# Designing an antibody Fv against a Glutamicibacter GNAT family N-acetyltransferase

Target sequence: MSEIKPVFLPERQRFALDDEGKIIGAAHFRDFDGAAGTERIFFHTTVDEEYGGQGLAGIMVKFALENTIASGAKIVPVCPYVKSYVAKHTEYDQHLVQPTKAHLEILPRG

Starting design, with each chain numbered sequentially: VH: QVQLQQPGSELVRPGASVKLSCKASGYTFRQGAIHWVKQRPGQGLEWIGNIFPANDRTNYNEKFKRKATLTVDTSSNTAYMELSSLTSEDSAVYFCTVDLLAYWGQGTSVTVSS VL: DVVMTQTPLSLPVSLGDQASISCRSSQSLVDDYGDGLLHWYLQKPGQSPKLLIYKVSDRASGVPDRFSGSGSGTDFTLKISRVEAEDLGVYFCSQDLNLRYTFGGGTKLEIK

All structures and outcomes here are computed rather than measured, and binding changes reflect how a structure prediction model scores each variant's interface.

## The VH loops and target V7 to L9

The first variant, VH F52Y + VH N55F + VL L37I, is predicted to weaken binding greatly. In the starting design, VH F52 packs against target V7 and L9, VH N55 hydrogen-bonds to the backbone of target P6, and VL L37 grazes target R12. The swaps bring a hydroxyl to a nonpolar patch and remove a hydrogen-bonding amide. Either could be costly, but the variant has no reliable pose to inspect. The starting sequence remains the working design.

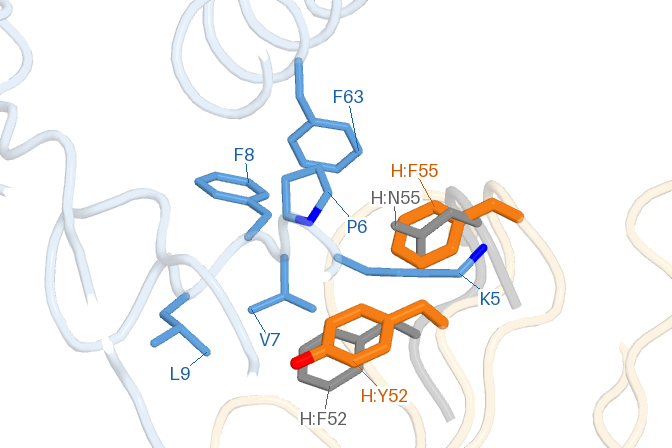
VH F52Y + VH N55F overlaid on the earlier pose near target P6, V7 and L9, with old side chains gray, new ones orange and target residues blue. These views use one predicted model apiece and draw its polar contacts as dashes; only those that persist from model to model count as bonds in the text.

For VH Q31L + VH F52Y, the predicted effect is strongly negative. VH Q31 originally rests against target F8, a plausible partner for leucine, yet the model cannot place this variant with confidence. Suspicion falls on the recurring tyrosine, although it is never tested alone.

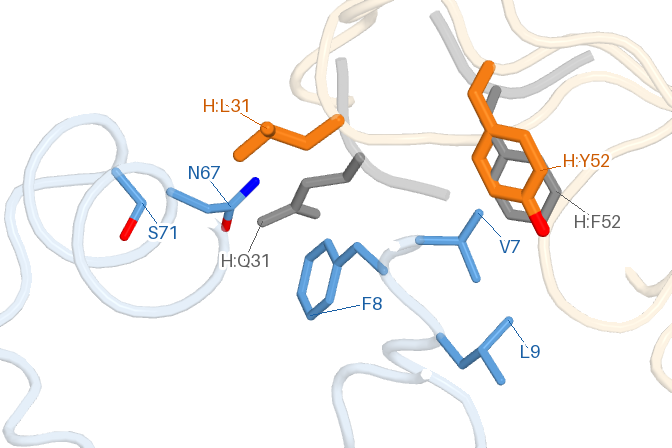
VH Q31L + VH F52Y overlaid on the earlier pose beside target V7, F8 and L9.

## The VL loops and the polar contacts of CDR-H2

VH Q31W + VL D32E + VL Y33Q is far inferior by the score. In the working design, VL Y33 packs against target H28 and F43 and hydrogen-bonds to H28, while VL D32 has no steady partner. Glutamine gives up the ring, and tryptophan may crowd target F8. With the pose uncertain, the swaps cannot be judged separately.

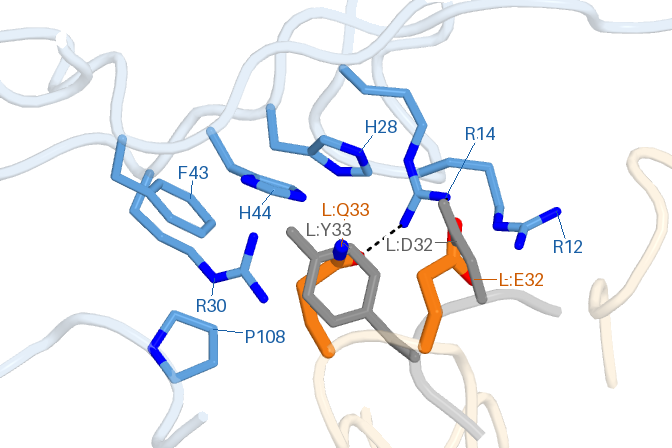
VL Y33Q + VL D32E near target R14, H28 and F43.

Next, VH G32L + VL L99V is predicted to be very harmful, and no dependable pose emerges. VL L99 normally nestles among target V7, L9, D18, G21 and I23, which the shorter valine may struggle to reach. VH G32 only brushes target F8 and P10, but replacing glycine could also strain its loop.

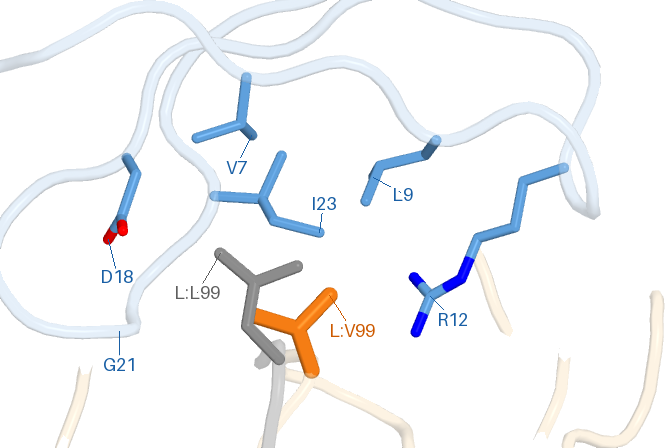
VL L99V overlaid on the earlier pose among target V7, L9, D18, G21 and I23.

The pair VH N59F + VL Y33F is predicted to weaken binding sharply, leaving the binding mode unresolved. VH N59 hydrogen-bonds to target D18 and the backbone of target G21, which a phenylalanine side chain cannot do. The VL swap keeps the ring but removes the hydroxyl, so both positions lose polar groups.

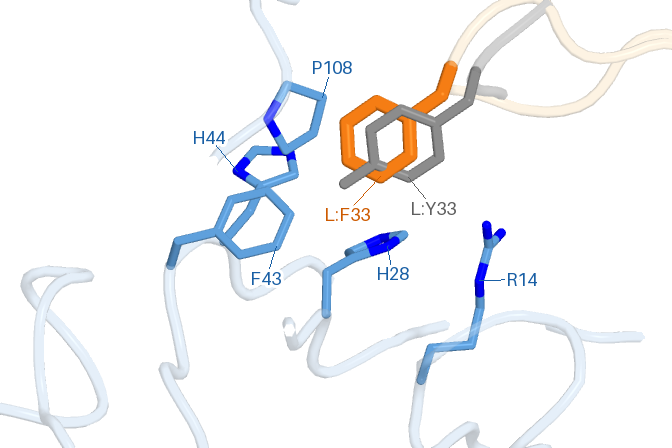
VL Y33F beside target H28, F43 and H44.

With VH N59D + VL Y33R, the predicted effect is again strongly negative and the pose unreliable. Aspartate would replace a hydrogen-bond donor with a negative charge facing target D18. Arginine would trade the ring on target H28 and F43 for a positive charge near target R14. Both repulsions are plausible, and the working design is still the starting sequence.

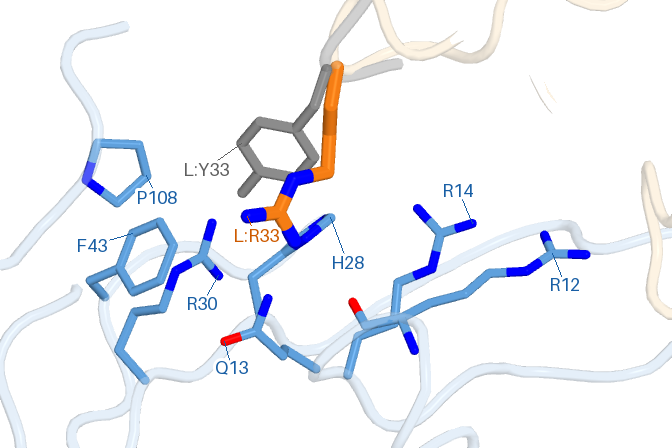
VL Y33R overlaid on the earlier pose near target R14, H28 and F43.

## VH position 57 and the surface around target H28

VH R57H + VL D32E is predicted to strengthen binding and becomes the working design. VH R57 formed a salt bridge with target D18 and hydrogen bonds to the backbone of target E3 and D18. Histidine gives these up but still packs on target K5 and V7 and hydrogen-bonds to D18.

VL E32, one methylene longer than aspartate, now forms a salt bridge with target R14 and both packs against and hydrogen-bonds to target H28. VL Y33 also picks up target P108. The added reach is a likely source of the gain, though the swaps arrive together.

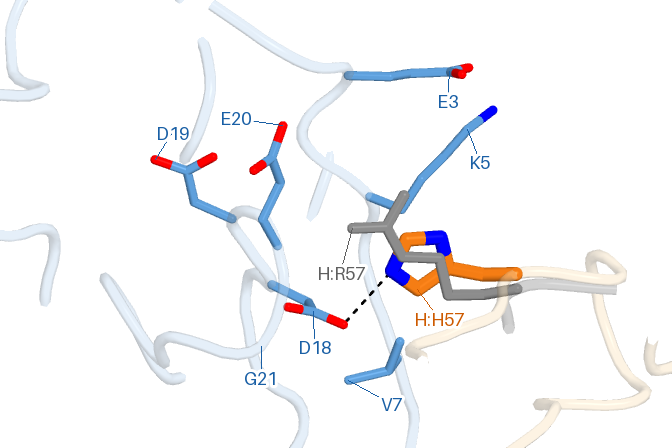
VH R57H near target E3, K5, V7 and D18.

On this new background, VL Y33F + VL N98D is inferior by the score and is set aside. VL F33 keeps target H28 and F43 and adds H44 and G110, but loses R14, P108 and the hydrogen bond to H28. VL D98, like the asparagine, packs on target K22 and hydrogen-bonds to the backbone of target I23. The salt bridge from VL E32 to target R14 also disappears, so lost polar contacts may contribute.

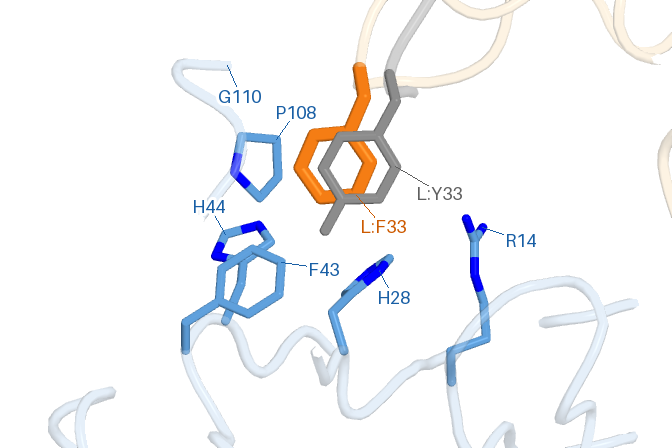
VL Y33F among target R14, H28, F43, H44 and P108.

VL E32S + VL Y33F + VL N98K is predicted to be severely harmful. Serine is probably too short to bridge target R14 and H28 as glutamate does, and lysine would put a positive charge beside target K22. No trustworthy pose is available to check either idea.

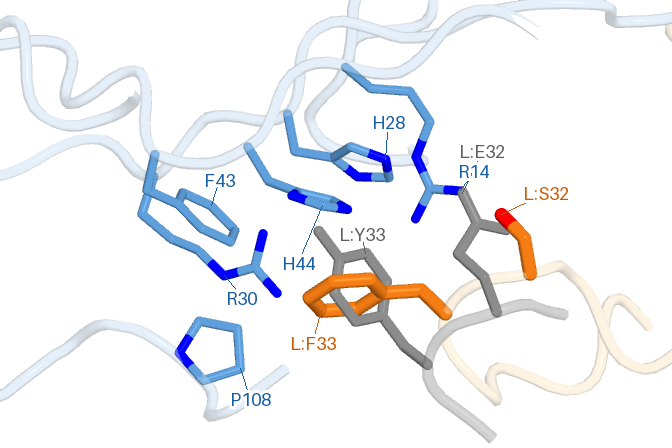
VL Y33F + VL E32S near target R14, H28 and F43.

For VH H57R + VL Y33F + VL N98D, the predicted effect is positive, and all three swaps enter the working design. Arginine restores the salt bridge with target D18 and the hydrogen bonds to the backbone of target E3 and D18. VL F33 packs on target H28, F43 and H44 without a hydrogen bond, and VL D98 preserves the contacts with target K22 and I23.

The same VL pair fared worse alongside VH H57, so this comparison isolates arginine as the better residue on this background. Its reach and charge probably suit target D18.

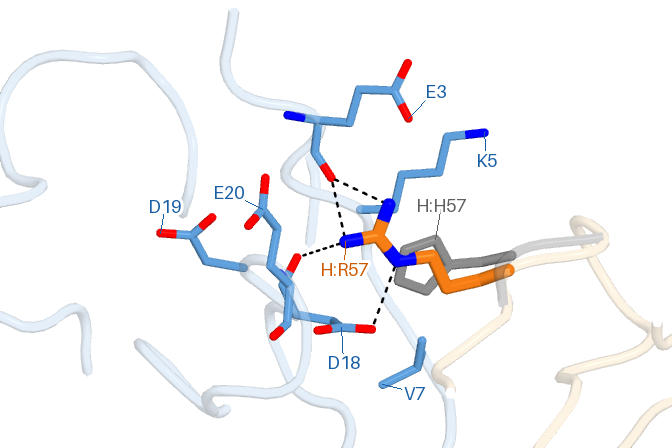
VH H57R near target E3, K5, V7 and D18.

## The strands bearing target L9 and D18

VH G32L + VH F52M is far inferior by the score, and its placement is uncertain. Methionine replaces the flat ring on target V7 and L9 with a flexible chain, while leucine adds bulk near target F8 and P10. Each swap alters a position involved in earlier losses, so neither can take the blame alone.

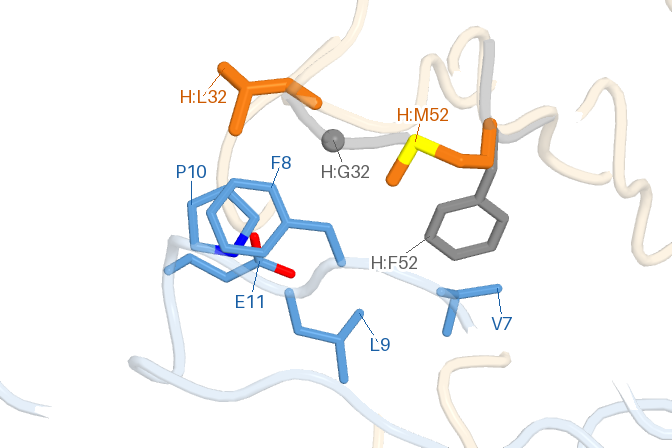
VH F52M + VH G32L overlaid on the earlier pose along target V7 to E11.

The variant VH L100N + VL E32N + VL L99Q is predicted to weaken binding drastically, with no convincing pose. In the working design, VH L100 packs on target E11, VL E32 hydrogen-bonds to target H28, and VL L99 lies against target L9, D18, G21 and I23. Glutamine would put a polar amide against L9 and I23, one possible cost among several.

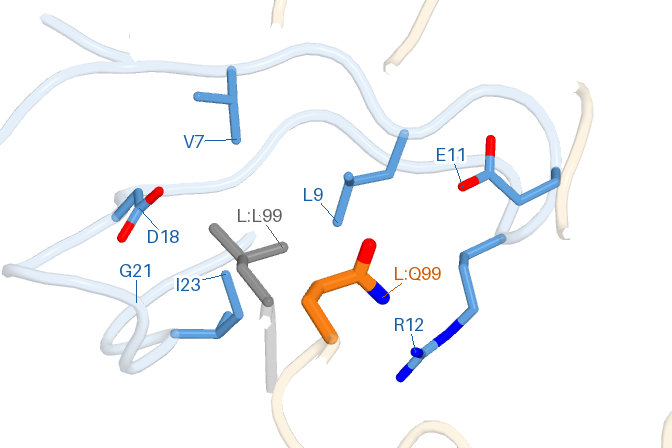
VL L99Q among target L9, D18, G21 and I23.

VH R57N + VL E32S is predicted to be harmful and is not kept. VH N57 still touches target K5 and V7 and hydrogen-bonds to D18, but lacks the salt bridge and backbone hydrogen bonds. VL S32 scarcely reaches target H28. Shortening these two charged side chains appears to cost useful polar contacts.

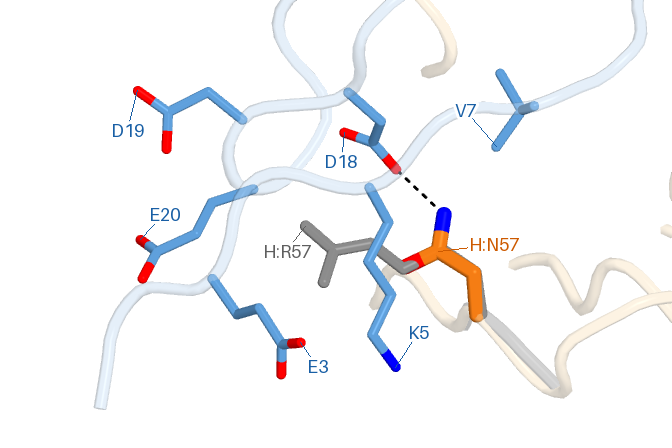
VH R57N near target E3, K5, V7 and D18.

## The target F63 helix and the CDR3 loops

The predicted effect of VH A54Y + VH R57P is negative, so the working design stands. Despite its size, VH Y54 contacts only target F63, as alanine did. Proline retains packing on target K5 and V7 but loses the bonds to E3 and D18, and VL R100 loses contact with target G21. The ring seems to offer little in return.

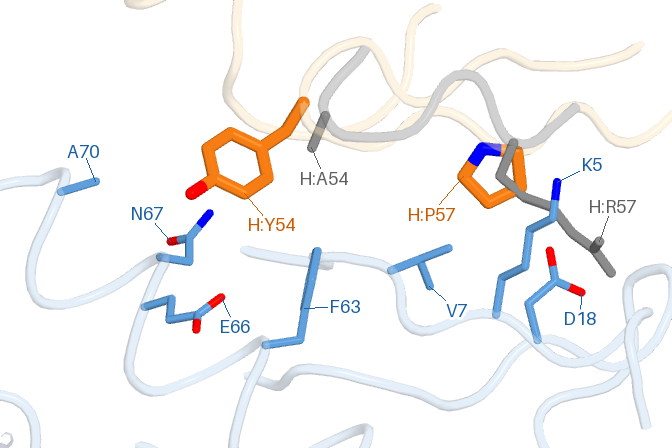
VH R57P + VH A54Y near target K5, V7, D18 and F63.

VH A54L + VL D96W is superior by the score and becomes the working design. VH L54 extends alanine's contact with target F63 to include F8 and N67. VL W96 removes a negative charge near target E11, keeps the backbone hydrogen bond to target R12 and adds packing against that residue.

VH D99 and VH L100 gain contacts with target E11 and R12 respectively, while VH Q31 leaves target F8 and VL D31 loses a salt bridge with target R14. Fuller packing and reduced repulsion could both help, and their shares are unknown.

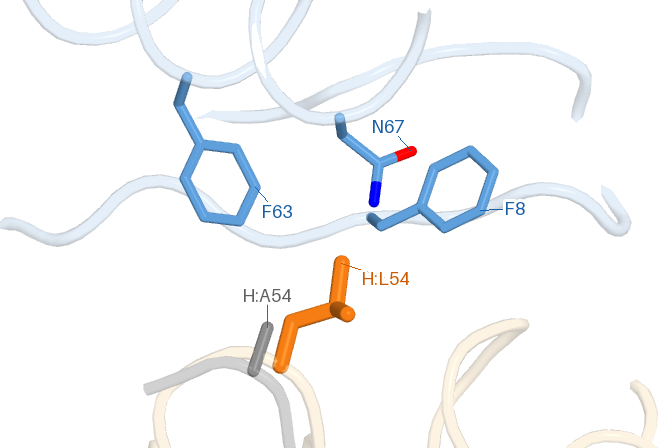
VH A54L against target F8, F63 and N67.

VH A33Y + VH L54F is predicted to weaken binding substantially. VH A33 only skimmed target E11, whereas tyrosine packs on target V7 and L9 and hydrogen-bonds to D18. However, VH F52 shifts from target L9 toward F8 and F63, and VH R57 loses its hydrogen bond to the backbone of target D18. VH F54 keeps only target F63. The new rings seem to displace existing contacts, and neither is kept.

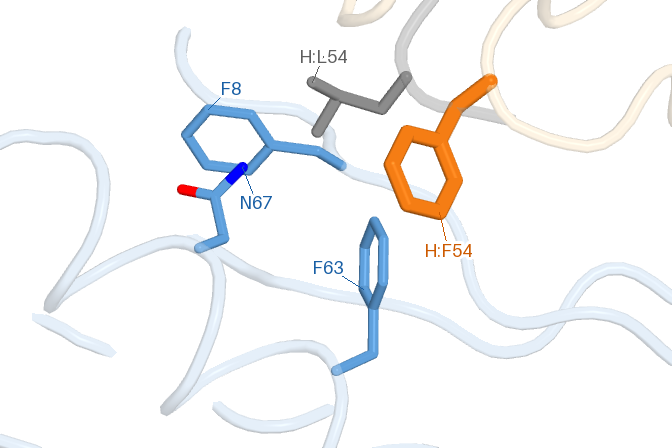
VH L54F beside target F8, F63 and N67.

For VL D98W + VL L99F, the predicted effect is strongly negative. VL W98 packs on target K22 and I23 but loses the hydrogen bond to I23. VL F99 loses target D18 and the backbone hydrogen bond with G21. Although VL D31 gains a salt bridge with target R12, the hydrogen bonds from VL W96 to R12 and from VL R100 to target E20 vanish. The bulk probably pushes CDR-L3 out of register.

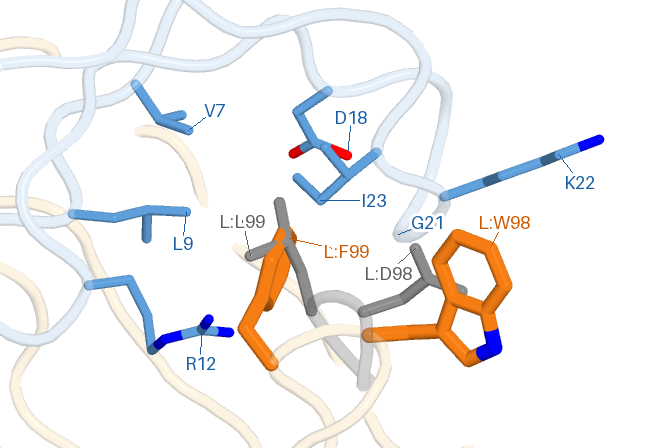
VL L99F + VL D98W near target L9, G21, K22 and I23.

VH L100P + VL F33L is predicted to be harmless but brings no gain, so the working design stays. VH P100 keeps target E11 and loses R12, while VL L33 keeps target H28 and loses F43 and P108. VH D99 also leaves target E11. New salt bridges from VL D31 to target R12 and R14 may offset the thinner packing.

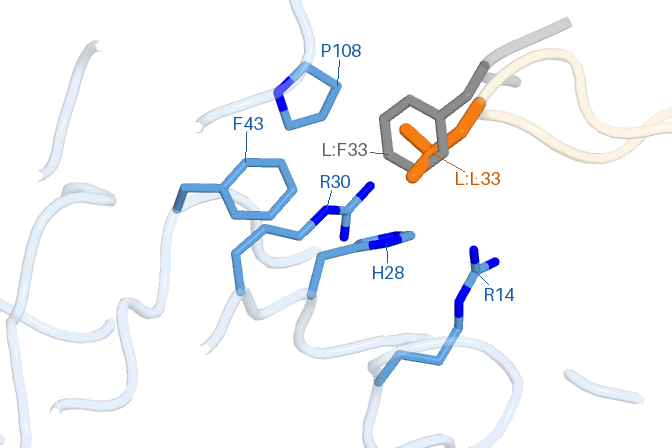
VL F33L near target H28, F43 and P108.

## The interface as a whole

The best design carries VH A54L with VL D32E + Y33F + D96W + N98D, and retains the original VH R57. It is far superior to the start by the score, and its interface is predicted with confidence.

Final design: VH: QVQLQQPGSELVRPGASVKLSCKASGYTFRQGAIHWVKQRPGQGLEWIGNIFPLNDRTNYNEKFKRKATLTVDTSSNTAYMELSSLTSEDSAVYFCTVDLLAYWGQGTSVTVSS VL: DVVMTQTPLSLPVSLGDQASISCRSSQSLVDEFGDGLLHWYLQKPGQSPKLLIYKVSDRASGVPDRFSGSGSGTDFTLKISRVEAEDLGVYFCSQWLDLRYTFGGGTKLEIK

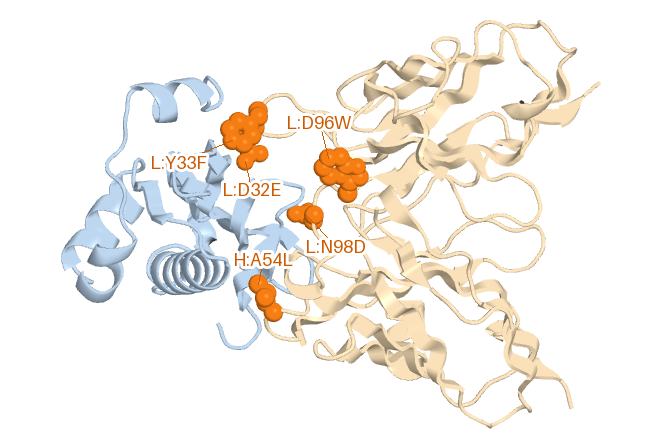
The whole final complex, with the target pale blue, the binder pale orange and side chains that differ from the start shown as orange spheres.

The predictions favor a nonpolar core of moderate size: VH F52 on target V7 and L9, VL L99 against target L9 and I23, and VH L54 spanning target F8, F63 and N67. Around it they favor long or well-placed polar groups. VH R57 and VH N59 engage target D18, VH N55 bonds to the backbone of target P6, and VL E32 reaches target R14 and H28. VL W96 packs on target R12, and VL D98 sits by target K22 while bonding to the I23 backbone. VL position 33 appears more forgiving, accepting tyrosine, phenylalanine or leucine beside target H28 on suitable backgrounds.

They disfavor replacing VH G32, VH F52, VH N59 or VL L99, shortening VL E32 to serine or asparagine, and placing rings at VH positions 33 and 54 or VL positions 98 and 99. Because these swaps come in combinations, each warning is provisional. Added bulk looks most useful where it fills space and leaves the hydrogen bonds along the target's backbone intact.